# Antibody Fv designs against a Cro-like repressor

Target, Cro-like repressor: MCTSQVTFDYCKLRGRIVEKFGSQRAFADALKTSENQVSYKLNNKKKFEDREILHWCELLGIPDRDINLYFFTKSVQNV

Starting Fv, numbered sequentially along each chain: VH: EVQLVESGGGLVQPGGSLRLSCAASGFTLSRHYMHWVRQAPGKGLEWVGWIVVRFGVGDYADSVKGRFTISADTSKNTAYLQMNSLRAEDTAVYYCARDGHGLSYWGQGTLVTVSS VL: DIQMTQSPSSLSASVGDRVTITCRASQDIIDDLAWYQQKPGKAPKLLIYSASKLHSGVPSRFSGSGSGTDFTLTISSLQPEDFATYYCQQDMTYEETFGQGTKVEIK

Backbone model:
């Protein structure tokens, strides 16, 4: 049986992190978490929890109307 | 208290359509991820699909992709599962569940029987 | 895709026994593993999330352990109300994948 798994393109989110914090390490420090945990999310290893997205958006200055662009842009190569 | 109540199950012929409802109370549906999970008689749990209600984003298991659609009406605090082109293997009890730390809240389930 | 394999498929045990059920993920899921209990005719109930964290209201005789690919649910002293089927589920990805279930029967 062949199953597919949804993945998301985080290029825009990665760019916003660099723009606002300079690095993933600096952003992880602001989140009070490890760089590995940030990397897990950005590499589609772990899903975002519902309230976690809102917290990231607060730190990154992402308005609600743009959340889909940063967190829910489906990868074009997943079929 | 948090409650989820499924409805809309019944007997349908192969190739038919059915819409299930998942009425939520005790919380605001638009703030959560919602899942549909089904269980064929005497079988295990099978994930059907999910929706991020606030953002209208979701996906489906390969076995139902293209035939089933998950939606929500936030004004009625209700999620829906639209099932089209139904097959005998879709016969199951269908549950809706709220995501959080695991699937902590489930409805009672509604039975869908697909039979000639 | 992440496949979840439970062992055993079924077991019989006496009241008071220590029961262990295992779950293996086809790839590393860190600690994103949940356990559910289901009784006949009822919806599943969450027991454990994040591999080892007890859901509210769950008796302390239930415990979970493991990380990576190998996980265990333990019932330290089986009670008559623990007769049920138990499922593991990976909670790492948005697609929620379940194990095939383990039926616990009381001798």
């Amino acid at each position: 049986m062949c199953t597919s798994q949804v993945t998301f393109d985080y290029c825009k989110l990665r760019g916003r992190i660099v723009e606002k914090f300079g690095s993933q390490r600096a952003f992880a420090d602001a989140l009070k978490t490890s760089e590995n945990q940030v990397s897990y999310k950005l590499n589609n290893k772990k899903k975002f929890e519902d309230r976690e997205i809102l917290h990231w958006c607060e730190l990154l200055g992402i308005p609600d109307r743009d959340i889909n662009l940063y967190f829910f842009t489906k990868s074009v190569q997943n079929v | 208290e948090v409650q989820l109540v499924e409805s809309g199950g019944g007997l349908v012929q192969p190739g038919g359509s059915l819409r299930l409802s998942c009425a939520a109370s005790g919380f605001t549906l638009s703030r959560h991820y919602m899942h549909w999970v089904r269980q064929a008689p005497g079988k295990g749990l099978e994930w059907v699909g999910w929706i991020v209600v606030r953002f209208g984003v979701g996906d489906y298991a390969d076995s139902v992709k293209g035939r089933f659609t998950i939606s929500a009406d936030t004004s009625k605090n209700t999620a829906y599962l639209q099932m089209n082109s139904l097959r005998a293997e879709d016969t199951a009890v269908y549950y809706c569940a709220r995501d959080g730390h695991g699937l902590s809240y489930w409805g009672q389930g509604t039975l869908v029987t697909v039979s000639s | 895709d992440i496949q979840m394999t439970q062992s055993p498929s079924s077991l019989s045990a006496s009241v008071g026994d220590r029961v262990t059920i295992t779950c293996r993920a086809s790839q590393d899921i860190i600690d994103d593993l949940a356990w559910y209990q289901q009784k006949p005719g009822k919806a599943p109930k969450l027991l454990i999330y994040s591999a080892s964290k007890l859901h509210s209201g769950v008796p302390s005789r239930f415990s979970g352990s493991g990380s990576g690919t190998d996980f265990t649910l333990t019932i330290s002293s089986l009670q008559p109300e623990d007769f049920a089927t138990y499922y593991c589920q990976q909670d790492m990805t948005y697609e929620e994948t379940f194990g095939q279930g383990t039926k616990v029967e009381i001798k």

The structures and binding effects described here were all computed, and none was measured in an experiment.

## Around target F72 and K47

The first design swapped heavy-chain V52, a CDR-H2 residue resting against target F72, for isoleucine. Predicted binding was essentially unchanged. I52 kept the same contact and found no other, so the extra carbon apparently added little. The starting Fv remained the current lead.

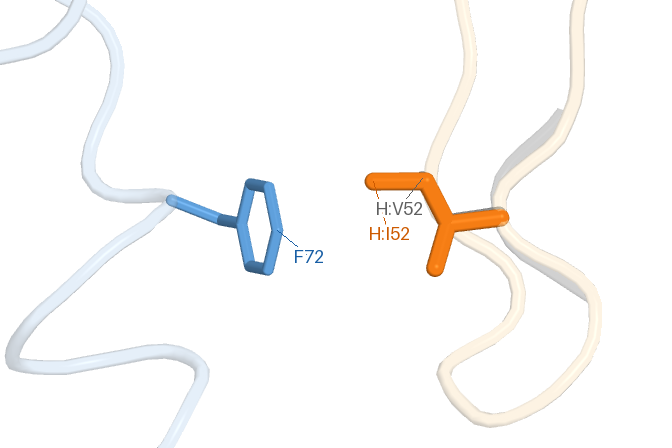
Heavy-chain V52I beside target F72, with the old side chain in gray, the new one in orange and the target in blue. Throughout, dashed lines are the polar contacts of just the one model drawn; a bond that most other predictions lack is treated as absent in the text.

Light-chain E96Y, in CDR-L3, replaced a glutamate that formed a salt bridge with target K47. This design was predicted to bind better and became the current lead. Y96 lay against K47, while the salt bridges from heavy-chain D99 and light-chain D91 to that lysine also disappeared. Lysine has a long hydrocarbon stem, and covering it with a ring may have been worth more than crowding its charge with acids, which are costly to strip of water.

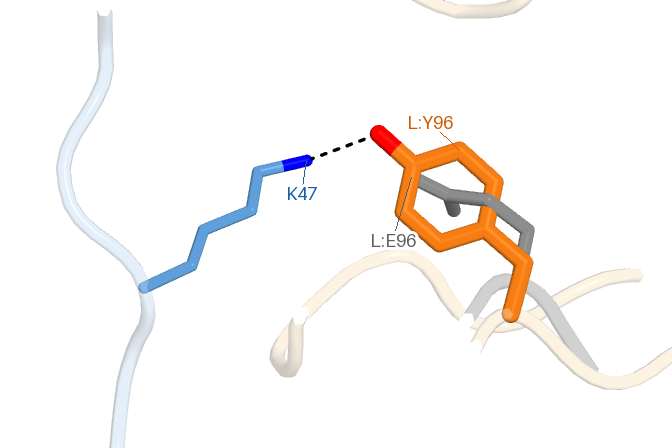
Light-chain E96Y with target K47.

Heavy-chain V57L lengthened another CDR-H2 side chain touching target F72. The swap was predicted to weaken binding and was dropped. L57 still met F72, and light-chain I30 picked up target K46, so the contacts did not explain the loss. Leucine may have been too bulky for the space.

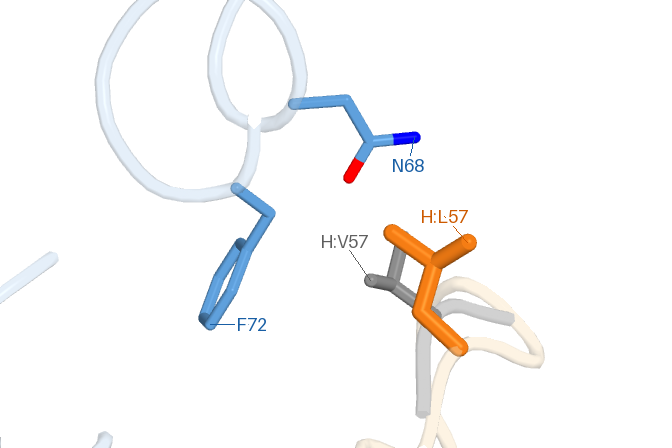
Heavy-chain V57L near target N68 and F72.

## The target stretch from K46 to R51

The next design combined heavy-chain R31S with light-chain M92V. In CDR-H1, R31 had sat close to the like charge of target R51. In CDR-L3, M92 had leaned on target K46 and made a backbone-to-backbone hydrogen bond with K47. The pair was predicted to bind far better, and both swaps entered the current lead.

S31 hydrogen-bonded to R51 through its side chain and backbone, while V92 preserved the methionine's contacts. Heavy-chain Y33 and F55 gained contacts at target F48 and D50, although heavy-chain V52 left F72 and G58 lost its bond to target K74. Relief of charge repulsion was a plausible cause, but neither swap was tested alone.

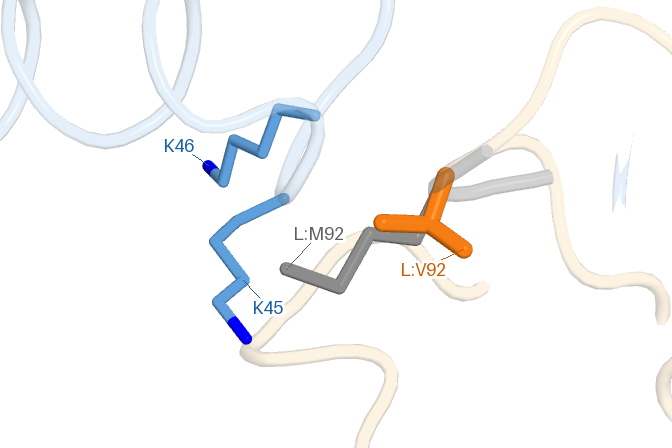
Light-chain M92V beside target K45 and K46.

Heavy-chain Y33F removed the hydroxyl from a CDR-H1 tyrosine that contacted target F48, E49 and D50, with hydrogen bonds to the F48 backbone and to D50. The design was predicted to bind about as well as the current lead, which stayed in place. F33 lost F48 but retained E49 and D50, and new polar contacts appeared elsewhere, including a salt bridge from heavy-chain D59 to target K74. The hydroxyl seemed dispensable, or its loss was offset.

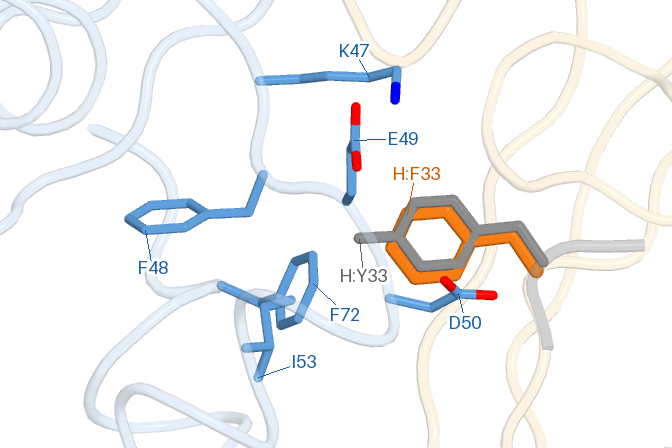
Heavy-chain Y33F with target residues including F48, E49 and D50.

## The light chain at target F8, K47 and Q5

Light-chain Y94K and Y96V changed both CDR-L3 tyrosines at once. Y94 had nestled against target F8, K47 and F72 and hydrogen-bonded to the F48 backbone, while Y96 had covered K47. Binding was predicted to be far worse, and the pair was discarded. The complex could not be modelled reliably. Losing both rings and placing a positive charge near K47 could each have contributed.

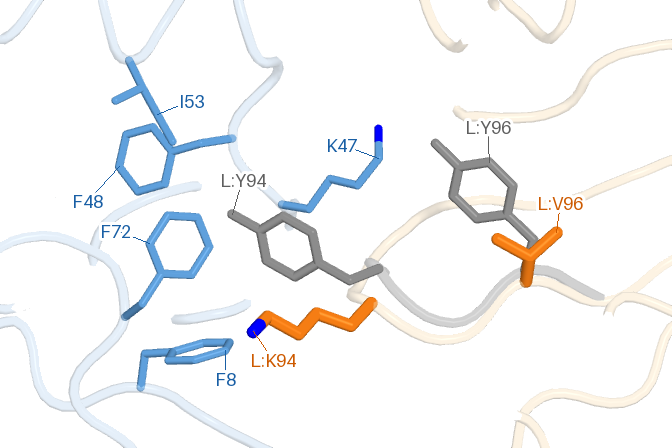
Light-chain Y94K and Y96V laid onto the earlier design's pose, near target F8, K47, F48 and F72.

Light-chain Y94W put a larger ring into that same site among target F8, K47 and F72. It was predicted to leave binding about the same, so tyrosine was retained. W94 kept those neighbours and pressed against F48 in place of the hydrogen bond, while heavy-chain H32 gained contact with target D50 and F55 lost it. Aromatic surface appeared to matter more here than that particular bond.

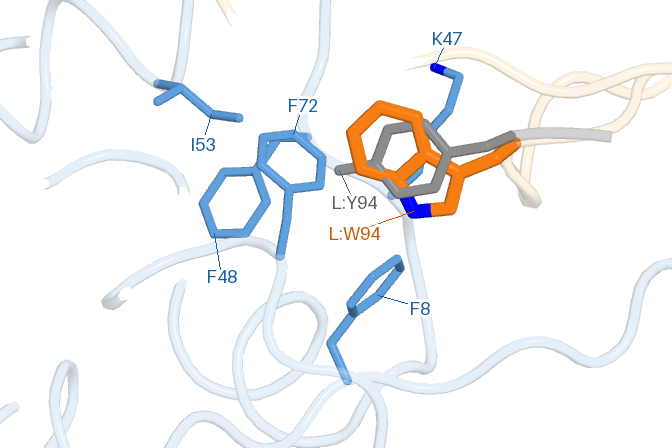
Light-chain Y94W among target F8, K47, F48 and F72.

In CDR-L1, light-chain Q27E added a negative charge to a residue that only grazed target Q5. This design was predicted to bind worse and was not kept. E27 had no persistent partner on the target, though heavy-chain D62 gained a hydrogen bond to target S4. These small shifts left the decline unexplained.

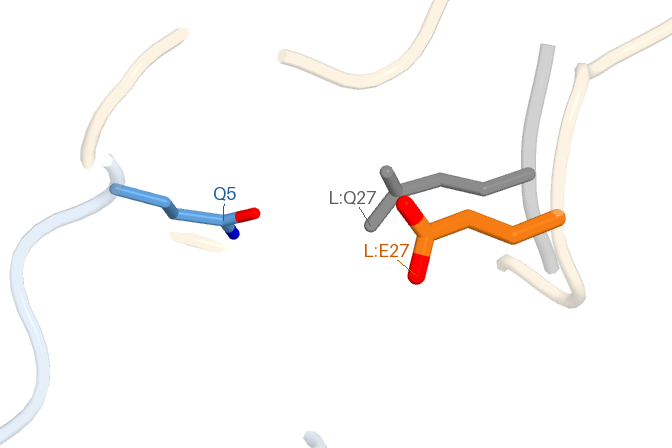
Light-chain Q27E near target Q5.

Light-chain Y94E introduced an acid, with no accompanying swap, where the tyrosine met target F8, K47, F48 and F72. It was predicted to weaken binding greatly and was set aside. No dependable bound structure emerged. Even with K47 nearby, a carboxylate was probably a poor substitute for a ring among phenylalanines.

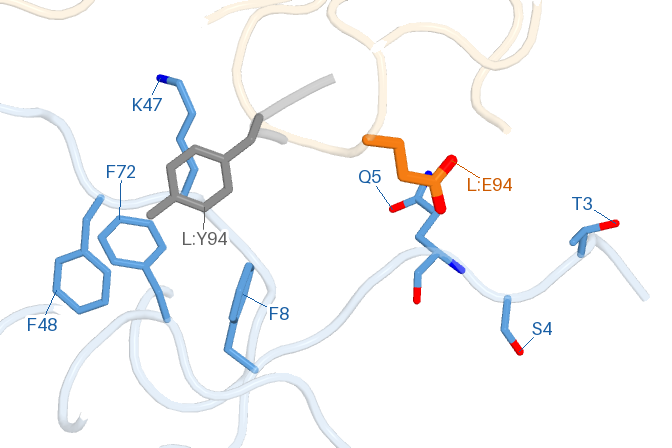
Light-chain Y94E laid onto the earlier design's pose, with target residues including F8, K47, F48 and F72.

## The target helices and the neighbouring E49

Heavy-chain R54G and F55A shortened adjacent CDR-H2 side chains. R54 had touched target L54 and formed a salt bridge with D64, and F55 had fitted against target D50, I53, L54, I67 and F72. Together the swaps were predicted to weaken binding greatly, and neither was carried forward.

G54 made no lasting contact, and A55 offered only a backbone hydrogen bond to target N68. Gains elsewhere, such as heavy-chain V52 returning to F72, evidently did not compensate. The design gave up both a charge pair and a hydrophobic anchor, so their shares of the loss could not be separated.

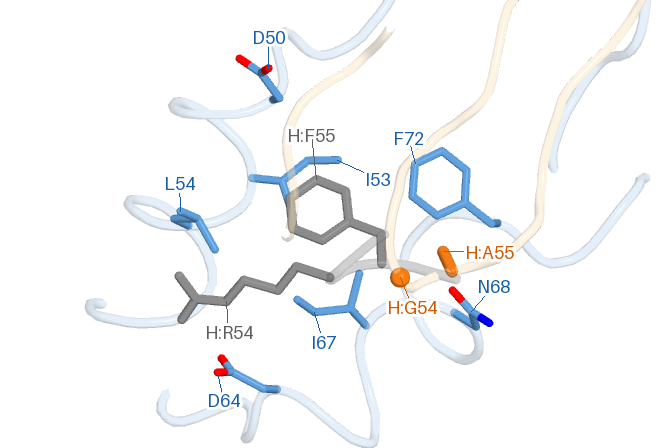
Heavy-chain R54G and F55A with target D50, I53, L54, D64, I67, N68 and F72.

Another design paired heavy-chain G100K with light-chain Y94R. G100, in CDR-H3, had only brushed target E49, whereas Y94 occupied the site formed by target F8, K47, F48 and F72. This combination was predicted to bind far worse, leaving the current lead unchanged. Its placement on the target was too uncertain to assign contacts. The result matched the other designs with a charge at light-chain 94, although K100 may also have contributed.

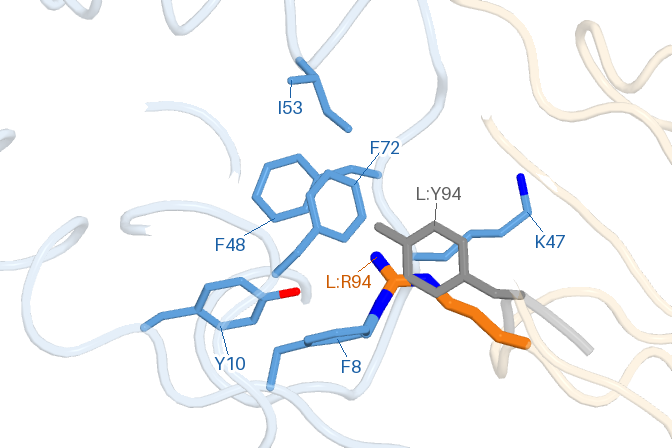
Light-chain Y94R with target residues including F8, K47, F48 and F72.

## CDR-H1 at target D50

Heavy-chain Y33R put a positive charge in place of the ring lying along target F48, E49 and D50. The swap was predicted to weaken binding sharply and was rejected. R33 did form a salt bridge with D50, but it lost F48 and E49, and light-chain D31 lost its salt bridge to target K46. Since phenylalanine had been tolerated, the position seemed to need a ring more than a complementary charge.

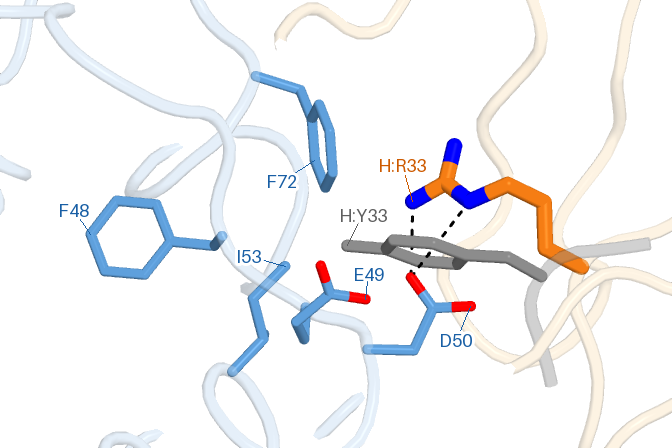
Heavy-chain Y33R beside target F48, E49 and D50.

Heavy-chain H32Q altered the adjacent histidine, which had only marginal contact with target D50 and R51. This design was predicted to bind far worse, so histidine stayed. Q32 still skimmed D50, but heavy-chain Y33 lost its packing with F48 and its backbone bond to D50, and F55 also lost D50. H32 may have helped to position the residues that engaged the target directly.

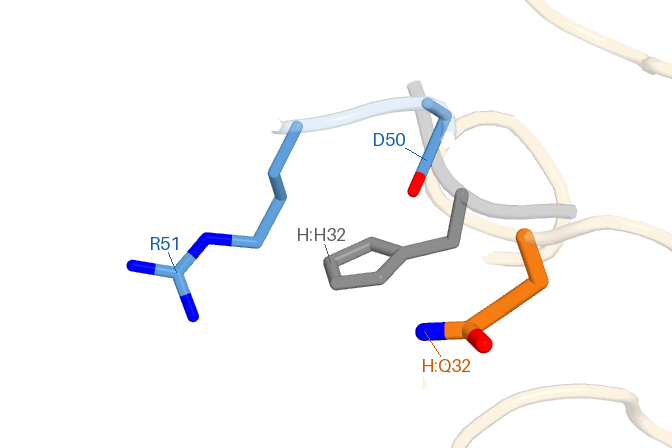
Heavy-chain H32Q near target D50 and R51.

## CDR-H2 at target N68 and F72

Heavy-chain V57A trimmed the valine that touched target F72. It was predicted to strengthen binding, and the design became the current lead. A57 still reached F72, while heavy-chain G56 gained a backbone hydrogen bond to target N68 and D59 a salt bridge with K74. With alanine ahead of valine and leucine behind it, a small side chain probably let the loop settle closer.

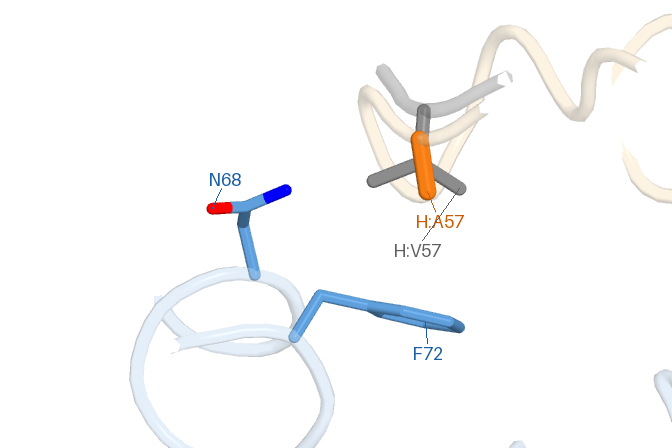
Heavy-chain V57A near target N68 and F72.

Heavy-chain F55I exchanged the ring that met target D50, I53, L54, I67 and F72, and whose backbone bonded to N68, for a branched aliphatic group. The design was predicted to bind far worse and was not adopted. I55 touched only N68 and F72. Heavy-chain V52 regained F72, but A57 lost it and G56 lost its bond to N68. Isoleucine apparently lacked the reach and flat shape to fill this site.

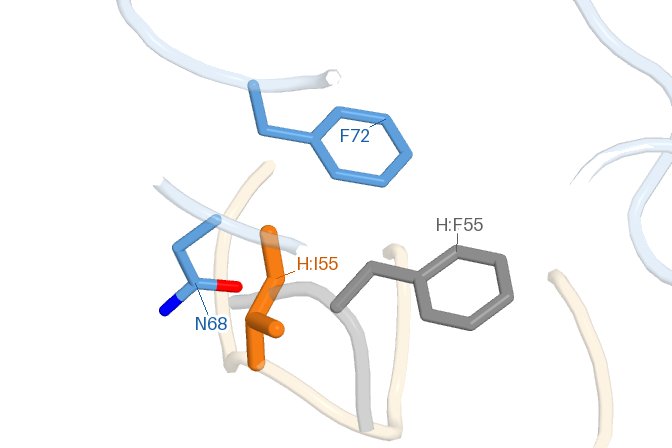
Heavy-chain F55I near target N68 and F72, with the old binder laid onto the new pose.

## What the target wants from a binder

The best design carried heavy-chain R31S and V57A with light-chain M92V and E96Y. It was predicted to bind far better than the starting Fv, with a confidently modelled interface.

Its sequence: VH: EVQLVESGGGLVQPGGSLRLSCAASGFTLSSHYMHWVRQAPGKGLEWVGWIVVRFGAGDYADSVKGRFTISADTSKNTAYLQMNSLRAEDTAVYYCARDGHGLSYWGQGTLVTVSS VL: DIQMTQSPSSLSASVGDRVTITCRASQDIIDDLAWYQQKPGKAPKLLIYSASKLHSGVPSRFSGSGSGTDFTLTISSLQPEDFATYYCQQDVTYEYTFGQGTKVEIK

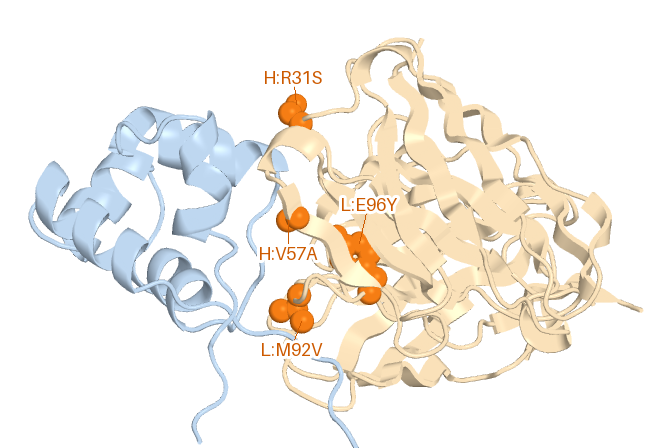
The whole final complex, with the target in pale blue, the binder in pale orange and the side chains that differ from the start as orange spheres.

The predictions favored an interface carried by rings: phenylalanine at heavy-chain 55 against target I53, L54, I67 and F72, tyrosine or phenylalanine at heavy-chain 33 along E49 and D50, tyrosine or tryptophan at light-chain 94 among F8, K47 and F72, and tyrosine at light-chain 96 over K47. They also favored a small residue at heavy-chain 57 and histidine over glutamine at 32. Heavy-chain S31 and light-chain V92 were supported only as a pair.

The best model retained salt bridges from heavy-chain R54 to target D64, heavy-chain D59 to K74, and light-chain D31 and D32 to K46, though their individual value was untested. The predictions argued against charges at heavy-chain 33 and light-chain 94, an acid at light-chain 27, added bulk at heavy-chain 57, and giving up the ring at heavy-chain 55.